User: A tyrosine on one of the target's helices lies against three binder side chains at once. The target is an AdoMet activation domain-containing protein from Bacteroidales, possibly just one domain.

Target: MQHTEFQTYSYAFEEVAPTVVEICDFLKLDPSEKEHPGIVFLEEILPELQSNKYIRGGYKILPVNKLSITDGQIVIADTSLRVERQVAGYLKGSEYAALFLCTAGDLFSELSTYLNDQNDFLEAYIVDTIGSLTVEKAMDKIQAALELKAAARGLEISNRYSPGYCNWHLSSQKALFSLIGENPSGISLSDSCLMQPIKSVSGIIGIGKTVTRKEYGCAVCQNENCIYRKIKQ

Starting minibinder: KFFERYFKAKFESGDFDLEINLKQFVQLARSESQIRWFLKNLKKKTDDKDEVLDILNDLAEEFPQQEDKVNRIIRLFREEFR

In silico complex, binder last:
Amino acid sequence: MQHTEFQTYSYAFEEVAPTVVEICDFLKLDPSEKEHPGIVFLEEILPELQSNKYIRGGYKILPVNKLSITDGQIVIADTSLRVERQVAGYLKGSEYAALFLCTAGDLFSELSTYLNDQNDFLEAYIVDTIGSLTVEKAMDKIQAALELKAAARGLEISNRYSPGYCNWHLSSQKALFSLIGENPSGISLSDSCLMQPIKSVSGIIGIGKTVTRKEYGCAVCQNENCIYRKIKQ
Amino acid sequence: KFFERYFKAKFESGDFDLEINLKQFVQLARSESQIRWFLKNLKKKTDDKDEVLDILNDLAEEFPQQEDKVNRIIRLFREEFR
């Protein structure tokens, strides 16, 4: 089920926006405290974001030519990636990999920078959080679309895994971008492996008859500030 | 009114970046009154109509789902900058 074209998706903010409850759970705020400055701002800013249609992403599907859990290695097309043992185990049974990119655009980081410059630090953190959750919600929709595509072919998909998480080194992002090649999402990678726009994600999803969707192993992950710890906990 | 607060700060900045601000403006503007307010203030920051139109046309090409909105902005831009 290899595809040589990057499958694209685009969303308006309203299609992928996190809810007030989801944002508050992440921020550890009580949405019933209507006079809390964070809640007041959140209710002010969400309507202002509704015309944003620059949320976009997708995936390219390539064959998995080798997977060694012991060596923590996956070979996607002609490229070897050191994903380490944890991620290699999560990808067990993969016959293909979807290499994904998704961005919430540059709006959220621009707004957060503005708010920080105004010394509105709580508001900046709220906008930053909305951007992070928005790109994850967009990717949830893209992953759901991939799951339906795989199921039509009798295949299962894994969860999504990204360089910089689950002990997978960020330097692998260069190989992912090289394998994807030209993409319409407008996401670029710096020499230091920073994506532009900053509210972007990259990674892989395994596809195969025996692939299972594993829960994230946050208890064994050494990244205490991982977004998956905050979202799942 | 977050839109006007945000762009007022940008217009009053000593380092106004035309390309970035036009991109953010297209993303944030929801009403004709917001568009007209922004364009009136933009006129105070630049008279280079060709650069503004080039940037707006590039945004419409990059984001086809926004083409109708960008074309409406271009029409209002031409009215304001005449």
């Amino acid at each position: 089920m290899q595809h040589t074209e990057f499958q694209t998706y685009s969303y308006a903010f309203e299609e992928v926006a996190p809810t007030v409850v989801e944002i508050c759970d992440f921020l550890k705020l009580d949405p019933s405290e209507k006079e809390h400055p964070g809640i007041v701002f959140l209710e002010e800013i969400l309507p202002e974001l509704q015309s944003n249609k620059y949320i976009r992403g997708g995936y390219k599907i390539l064959p998995v030519n080798k997977l060694s859990i012991t060596d923590g290695q996956i070979v996607i097309a002609d490229t070897s990636l050191r994903v380490e043992r944890q991620v290699a185990g999560y990808l067990k049974g993969s016959e293909y990999a979807a290499l994904f990119l998704c961005t919430a655009g540059d709006l959220f980081s621009e707004l957060s920078t503005y708010l920080n410059d105004q010394n509105d630090f709580l508001e900046a953190y709220i906008v930053d959080t909305i951007g992070s959750l928005t790109v994850e919600k967009a990717m949830d929709k893209i992953q759901a679309a991939l799951e339906l595509k795989a199921a039509a072919r009798g295949l299962e998909i894994s969860n999504r895994y990204s360089p910089g998480y689950c002990n997978w080194h960020l330097s692998s992002q260069k190989a992912l971008f090289s394998l994807i090649g030209e993409n319409p999402s407008g996401i670029s990678l710096s020499d230091s492996c920073l994506m532009q726009p900053i509210k972007s994600v990259s990674g892989i999803i395994g596809i195969g008859k025996t692939v299972t969707r594993k829960e994230y192993g946050c208890a064994v992950c050494q990244n205490e500030n991982c977004i998956y710890r905050k979202i799942k906990q | 009114k977050f839109f006007e607060r945000y762009f007022k700060a940008k217009f009053e900045s000593g380092d106004f970046d035309l390309e970035i601000n036009l991109k953010q403006f297209v993303q944030l503007a929801r009403s004709e009154s917001q568009i007209r307010w922004f364009l009136k203030n933009l006129k105070k920051k630049t008279d280079d109509k060709d650069e503004v139109l080039d940037i707006l046309n590039d945004l419409a090409e990059e984001f086809p789902q926004q083409e109708d909105k960008v074309n409406r902005i271009i029409r209002l831009f031409r009215e304001e900058f005449r």

Reply: That tyrosine is Y114, met by binder F2, Y6 and A9. All structures here are modeled, so every binding effect is a prediction.

User: The first candidate has Y6F and L28A. Y6 rests on target L111 and Y114, and L28 on L107. Is predicted binding up, down or flat?

Reply: Far down, with no reliable pose. Losing the hydroxyl or shrinking the leucine could be responsible.

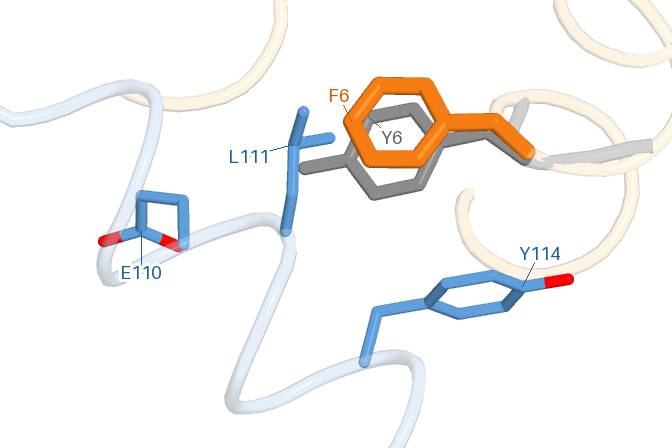
Y6F on the earlier pose near target L111 and Y114, with the old side chain gray, the new orange and the target blue. Each close-up shows one of several predicted models, with close polar atoms joined by dashes; some don't hold up in repeat predictions, and the text doesn't count them.

User: A29's backbone hydrogen-bonds to target S51. Does A29P weaken or strengthen the modeled association?

Reply: It weakens it greatly, leaving placement uncertain. Proline lacks an amide hydrogen and restricts the backbone, which may disrupt that bond.

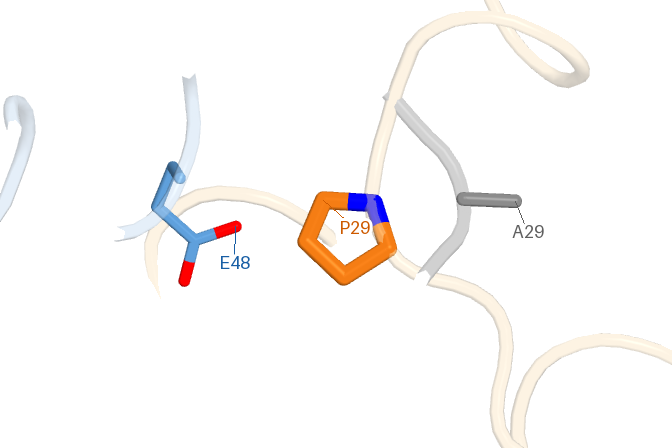
A29P near target E48.

User: L28 leans on target L107. Does L28M damage the interface?

Reply: No, predicted binding holds. Methionine reaches target L107 and L111, apparently an equivalent hydrophobic filler. The reference stays.

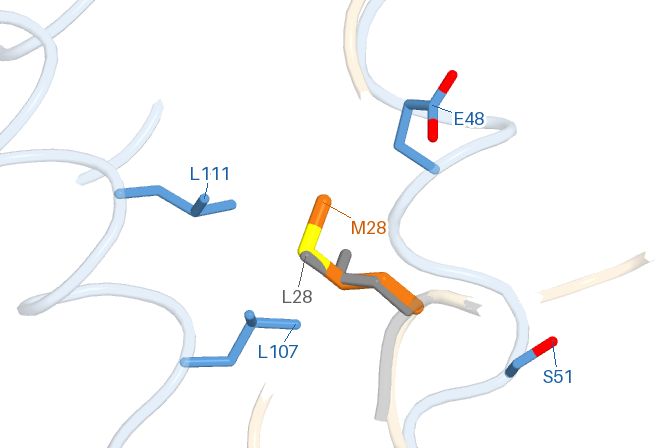
L28M near target L107 and L111.

User: Is L28F with Q34R an upgrade? L28 meets target L107, while Q34 grazes E48.

Reply: No, it's a predicted sideways move, and isn't kept. F28 contacts target E48 and L107, and R34 forms a salt bridge with E48. Binder A29 loses its bond to target S51, perhaps offsetting the gains.

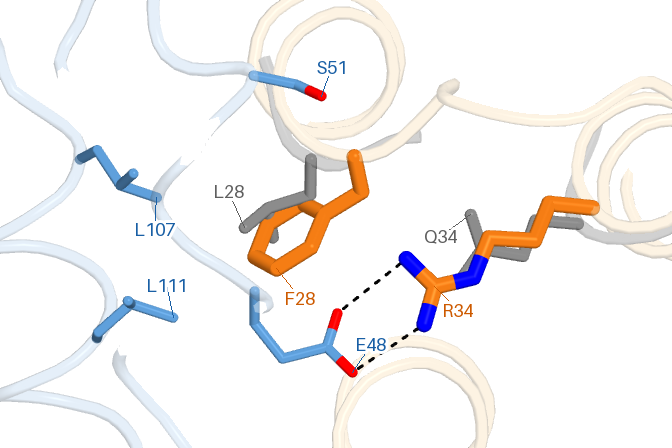
L28F and Q34R near target E48 and L107.

User: F2 nestles among target I45, E48, L111 and Y114, and R5 brushes F41, E44 and Y114. Say whether F2Y with R5S hurts or helps.

Reply: It hurts predicted binding badly, and no dependable pose emerges. A hydroxyl may suit that largely greasy pocket poorly, though R5S could contribute.

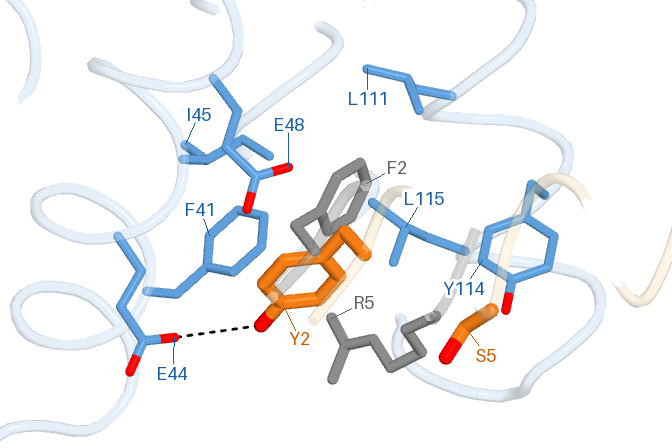
F2Y and R5S near target E44, I45, L111 and Y114.

User: Y6 lies on target L111 and Y114. R30 hydrogen-bonds to target P47's backbone and salt-bridges E48. Should Y6L with R30I bind worse than the reference?

Reply: Yes, worse in the prediction. L6 keeps both neighbors, but I30 merely touches target E48, and binder F2 loses E48 and Y114. Lost charge pairing and looser packing may both matter.

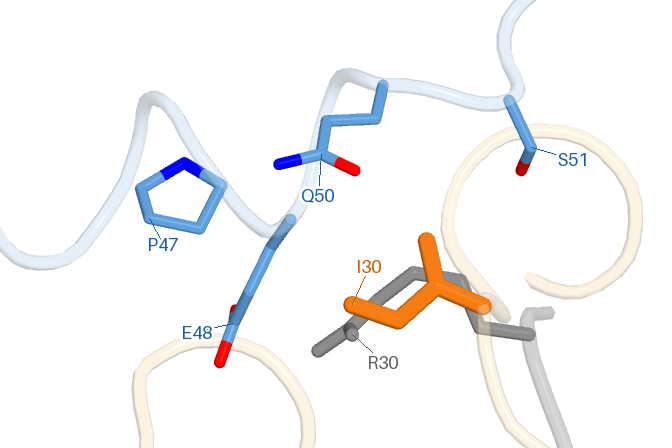
R30I near target P47 and E48.

User: F2 sits in its pocket, and Q24 contacts target L107 and E110. Is modeled binding up, down or flat after F2Y with Q24E?

Reply: Sharply down, with no trustworthy placement. Both candidates containing F2Y fare badly, casting suspicion on the hydroxyl, but E24 might also repel target E110.

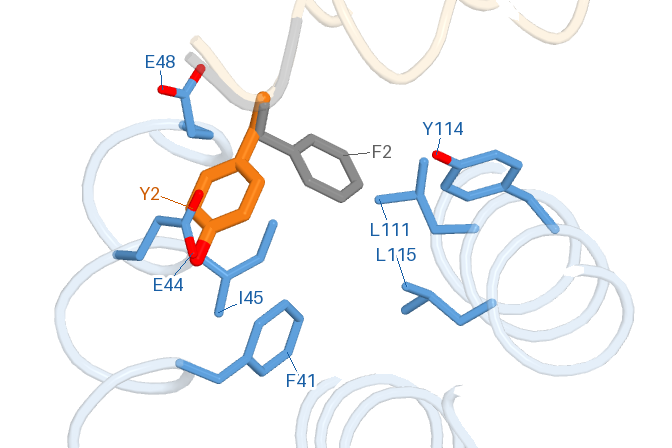
F2Y on the earlier pose near target I45, L111 and Y114.

User: R5 skims target F41, E44 and Y114, and Y6 covers L111 and Y114. Does R5K with Y6D weaken or strengthen the association?

Reply: It weakens it severely in the model, leaving the pose unresolved. Lysine preserves the charge, so the likelier cause is aspartate facing a hydrophobic patch.

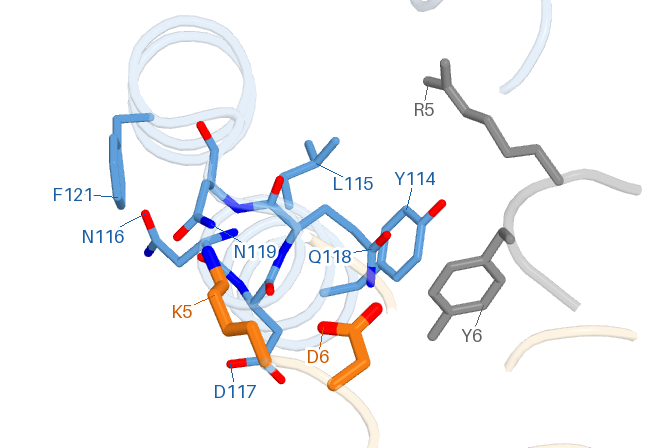
R5K and Y6D on the earlier pose near target Y114 and L115.

User: A9 sits against target Y114, which R5 touches lightly. Does R5Q with A9M damage the interface?

Reply: Yes, predicted binding suffers greatly. M9 still meets target Y114 and Q5 grazes it, so the contacts don't explain so large a drop.

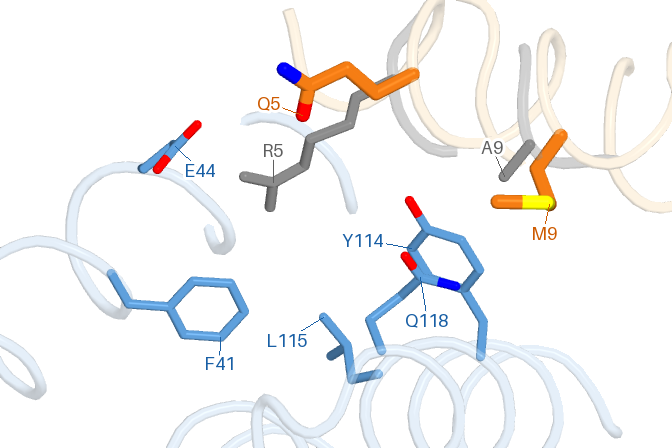
R5Q and A9M near target E44 and Y114.

User: K23 lies along target Y54 and salt-bridges D106. Is K23Y an upgrade?

Reply: No, it's a predicted downgrade. Tyrosine keeps the contact with target Y54 but loses the salt bridge, suggesting that the positive charge matters.

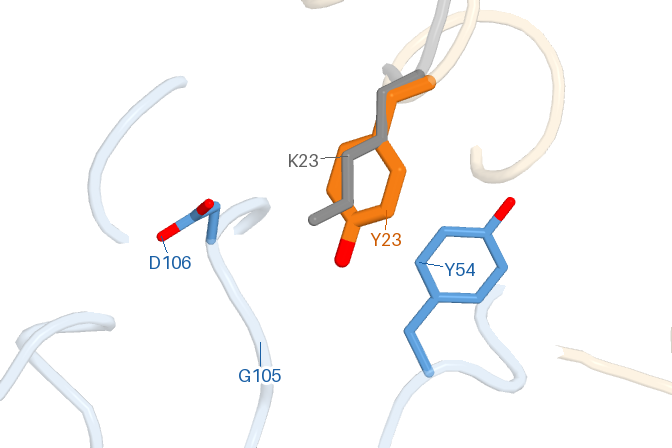
K23Y near target Y54 and D106.

User: Neither G14, in a loop, nor D68, in a helix, consistently touches the target. Say whether G14D with D68E hurts or helps.

Reply: It helps predicted binding, and this candidate becomes the reference. Neither new residue makes a lasting contact, so any explanation, such as a steadier binder fold, is speculative.

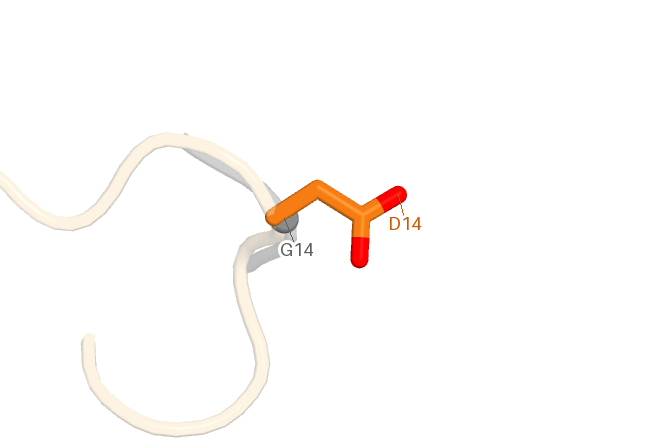
G14D, with no target residue close enough to draw.

User: F3 brushes target E48, and E62 salt-bridges R56. Should F3L with E62D bind worse than the reference?

Reply: Yes, far worse, by prediction. L3 still brushes target E48, but D62 hardly reaches R56, and binder Q24 loses target D106 and L107. Aspartate seems too short for the bridge, although F3L may share the blame.

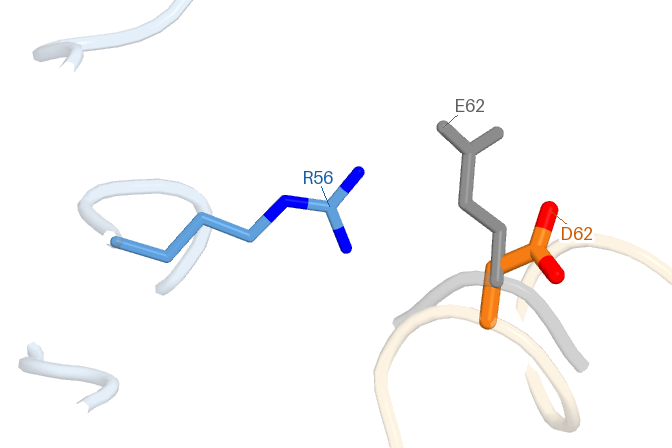
E62D near target R56.

User: K23 engages target Y54 and D106, and Q66 rests on K53. Is predicted binding up, down or flat after K23L with Q66F?

Reply: Far down. L23 still meets target Y54 and F66 meets K53, but the D106 salt bridge and a backbone hydrogen bond to Y54 vanish. That echoes K23Y, though Q66F may add harm.

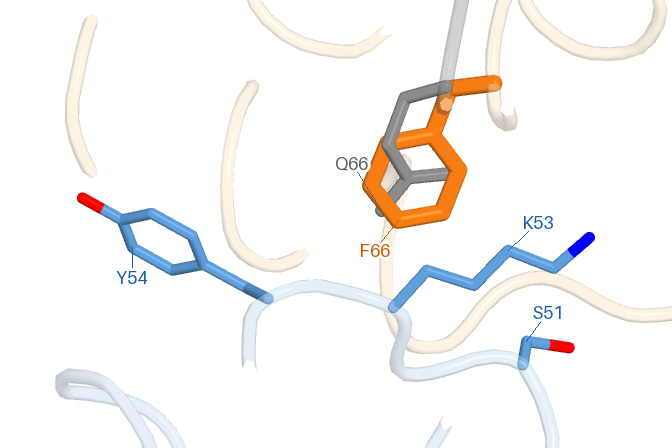
Q66F near target S51, K53 and Y54.

User: Q24 now hydrogen-bonds to target D106 and contacts L107 and E110. Does Q24S weaken or strengthen the association?

Reply: It strengthens it in the model, giving a new reference. Serine only skims target L107 and E110, while binder F2 gains target F41. A smaller side chain may let the binder settle better.

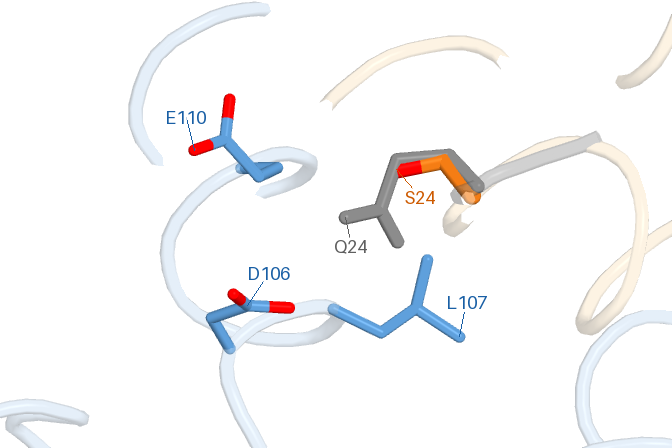
Q24S near target D106, L107 and E110.

User: V26 and V70 have no persistent target contacts. Does V26P with V70I damage the interface?

Reply: No, predicted binding benefits, and both edits join the reference. P26 and I70 lightly touch target Y54. Binder L28 gains target L111 and binder Q65 gains S10, although binder R30 loses its hydrogen bond to P47. A subtle repositioning may be responsible, but neither edit is isolated.

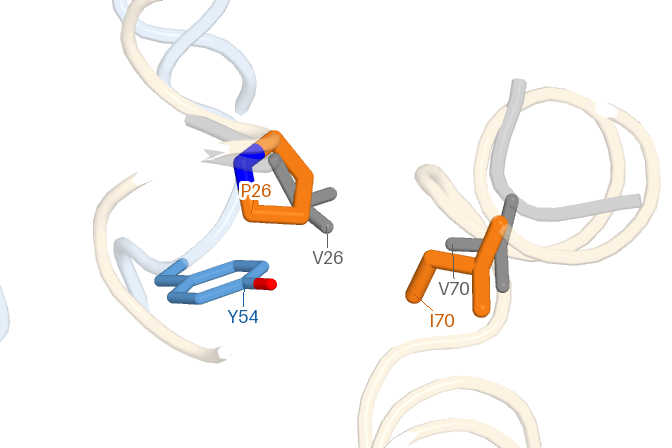
V26P and V70I near target Y54.

User: R5 grazes target Y114, L115 and D120. Q65 hydrogen-bonds to the backbone of target S10 and A12. Is R5I with Q65N an upgrade?

Reply: No, it's a modeled downgrade. N65 loses both bonds, probably because it is shorter. I5 only brushes target Y114, which binder F2 no longer contacts, so either edit could matter.

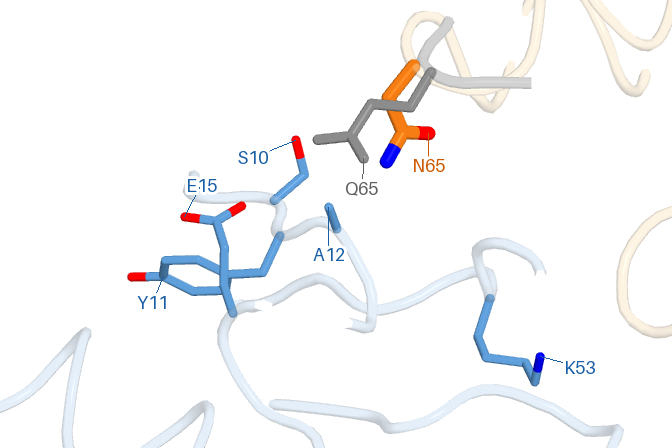
Q65N near target S10, A12 and K53.

User: F2 sits among target I45, E48, L111 and Y114. Say whether F2R hurts or helps.

Reply: It hurts predicted binding greatly. Arginine salt-bridges target E44 and E48 but abandons L111 and Y114, and binder R30 loses its own bridge to E48. Exposed charge pairs apparently cannot replace the ring's hydrophobic fit.

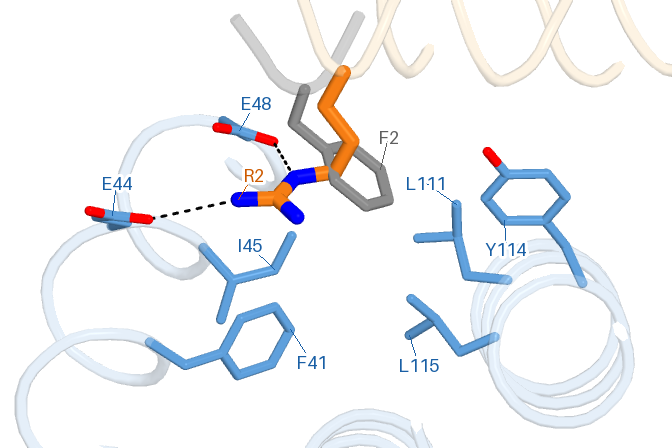
F2R near target E44, E48, L111 and Y114.

User: Which design is best overall?

Reply: The one carrying G14D, Q24S, V26P, D68E and V70I. It has a confident modeled interface and is predicted to bind far better than the start.

Final binder: KFFERYFKAKFESDDFDLEINLKSFPQLARSESQIRWFLKNLKKKTDDKDEVLDILNDLAEEFPQQEEKINRIIRLFREEFR

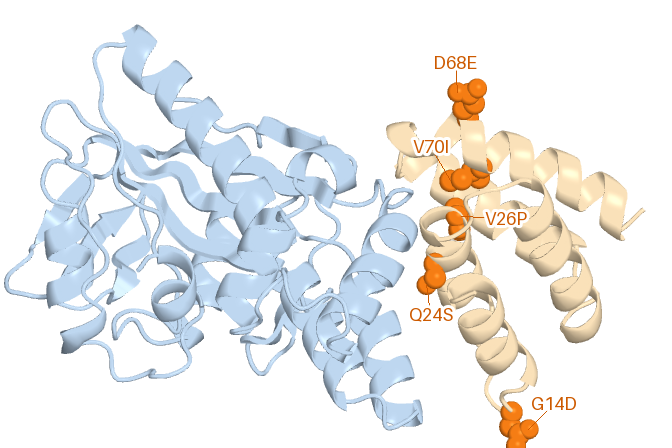
The final complex, with the target pale blue, the binder pale orange and the changed side chains as orange spheres.

User: What does this target want from a binder?

Reply: The predictions favor hydrophobic cover for target I45, L107, L111 and Y114. On the binder, that means phenylalanine at 2, tyrosine at 6, alanine at 9 and a sizeable nonpolar residue at 28, where leucine and methionine do equally well.

Around that patch, they favor long charged side chains: binder K23 for target D106, R30 for E48 and E62 for R56. Binder Q27, A29, Q65, Q66 and K69 add hydrogen bonds to target S10, A12, S51 and N52, while binder F63 covers target Y54 and R56. Serine is preferred to glutamine at binder position 24.

Avoid arginine at 2, proline at 29 and losing the charge at 23. Tyrosine at 2, aspartate at 6 and shorter side chains at 62 or 65 also look unfavorable, though that evidence comes only from paired edits.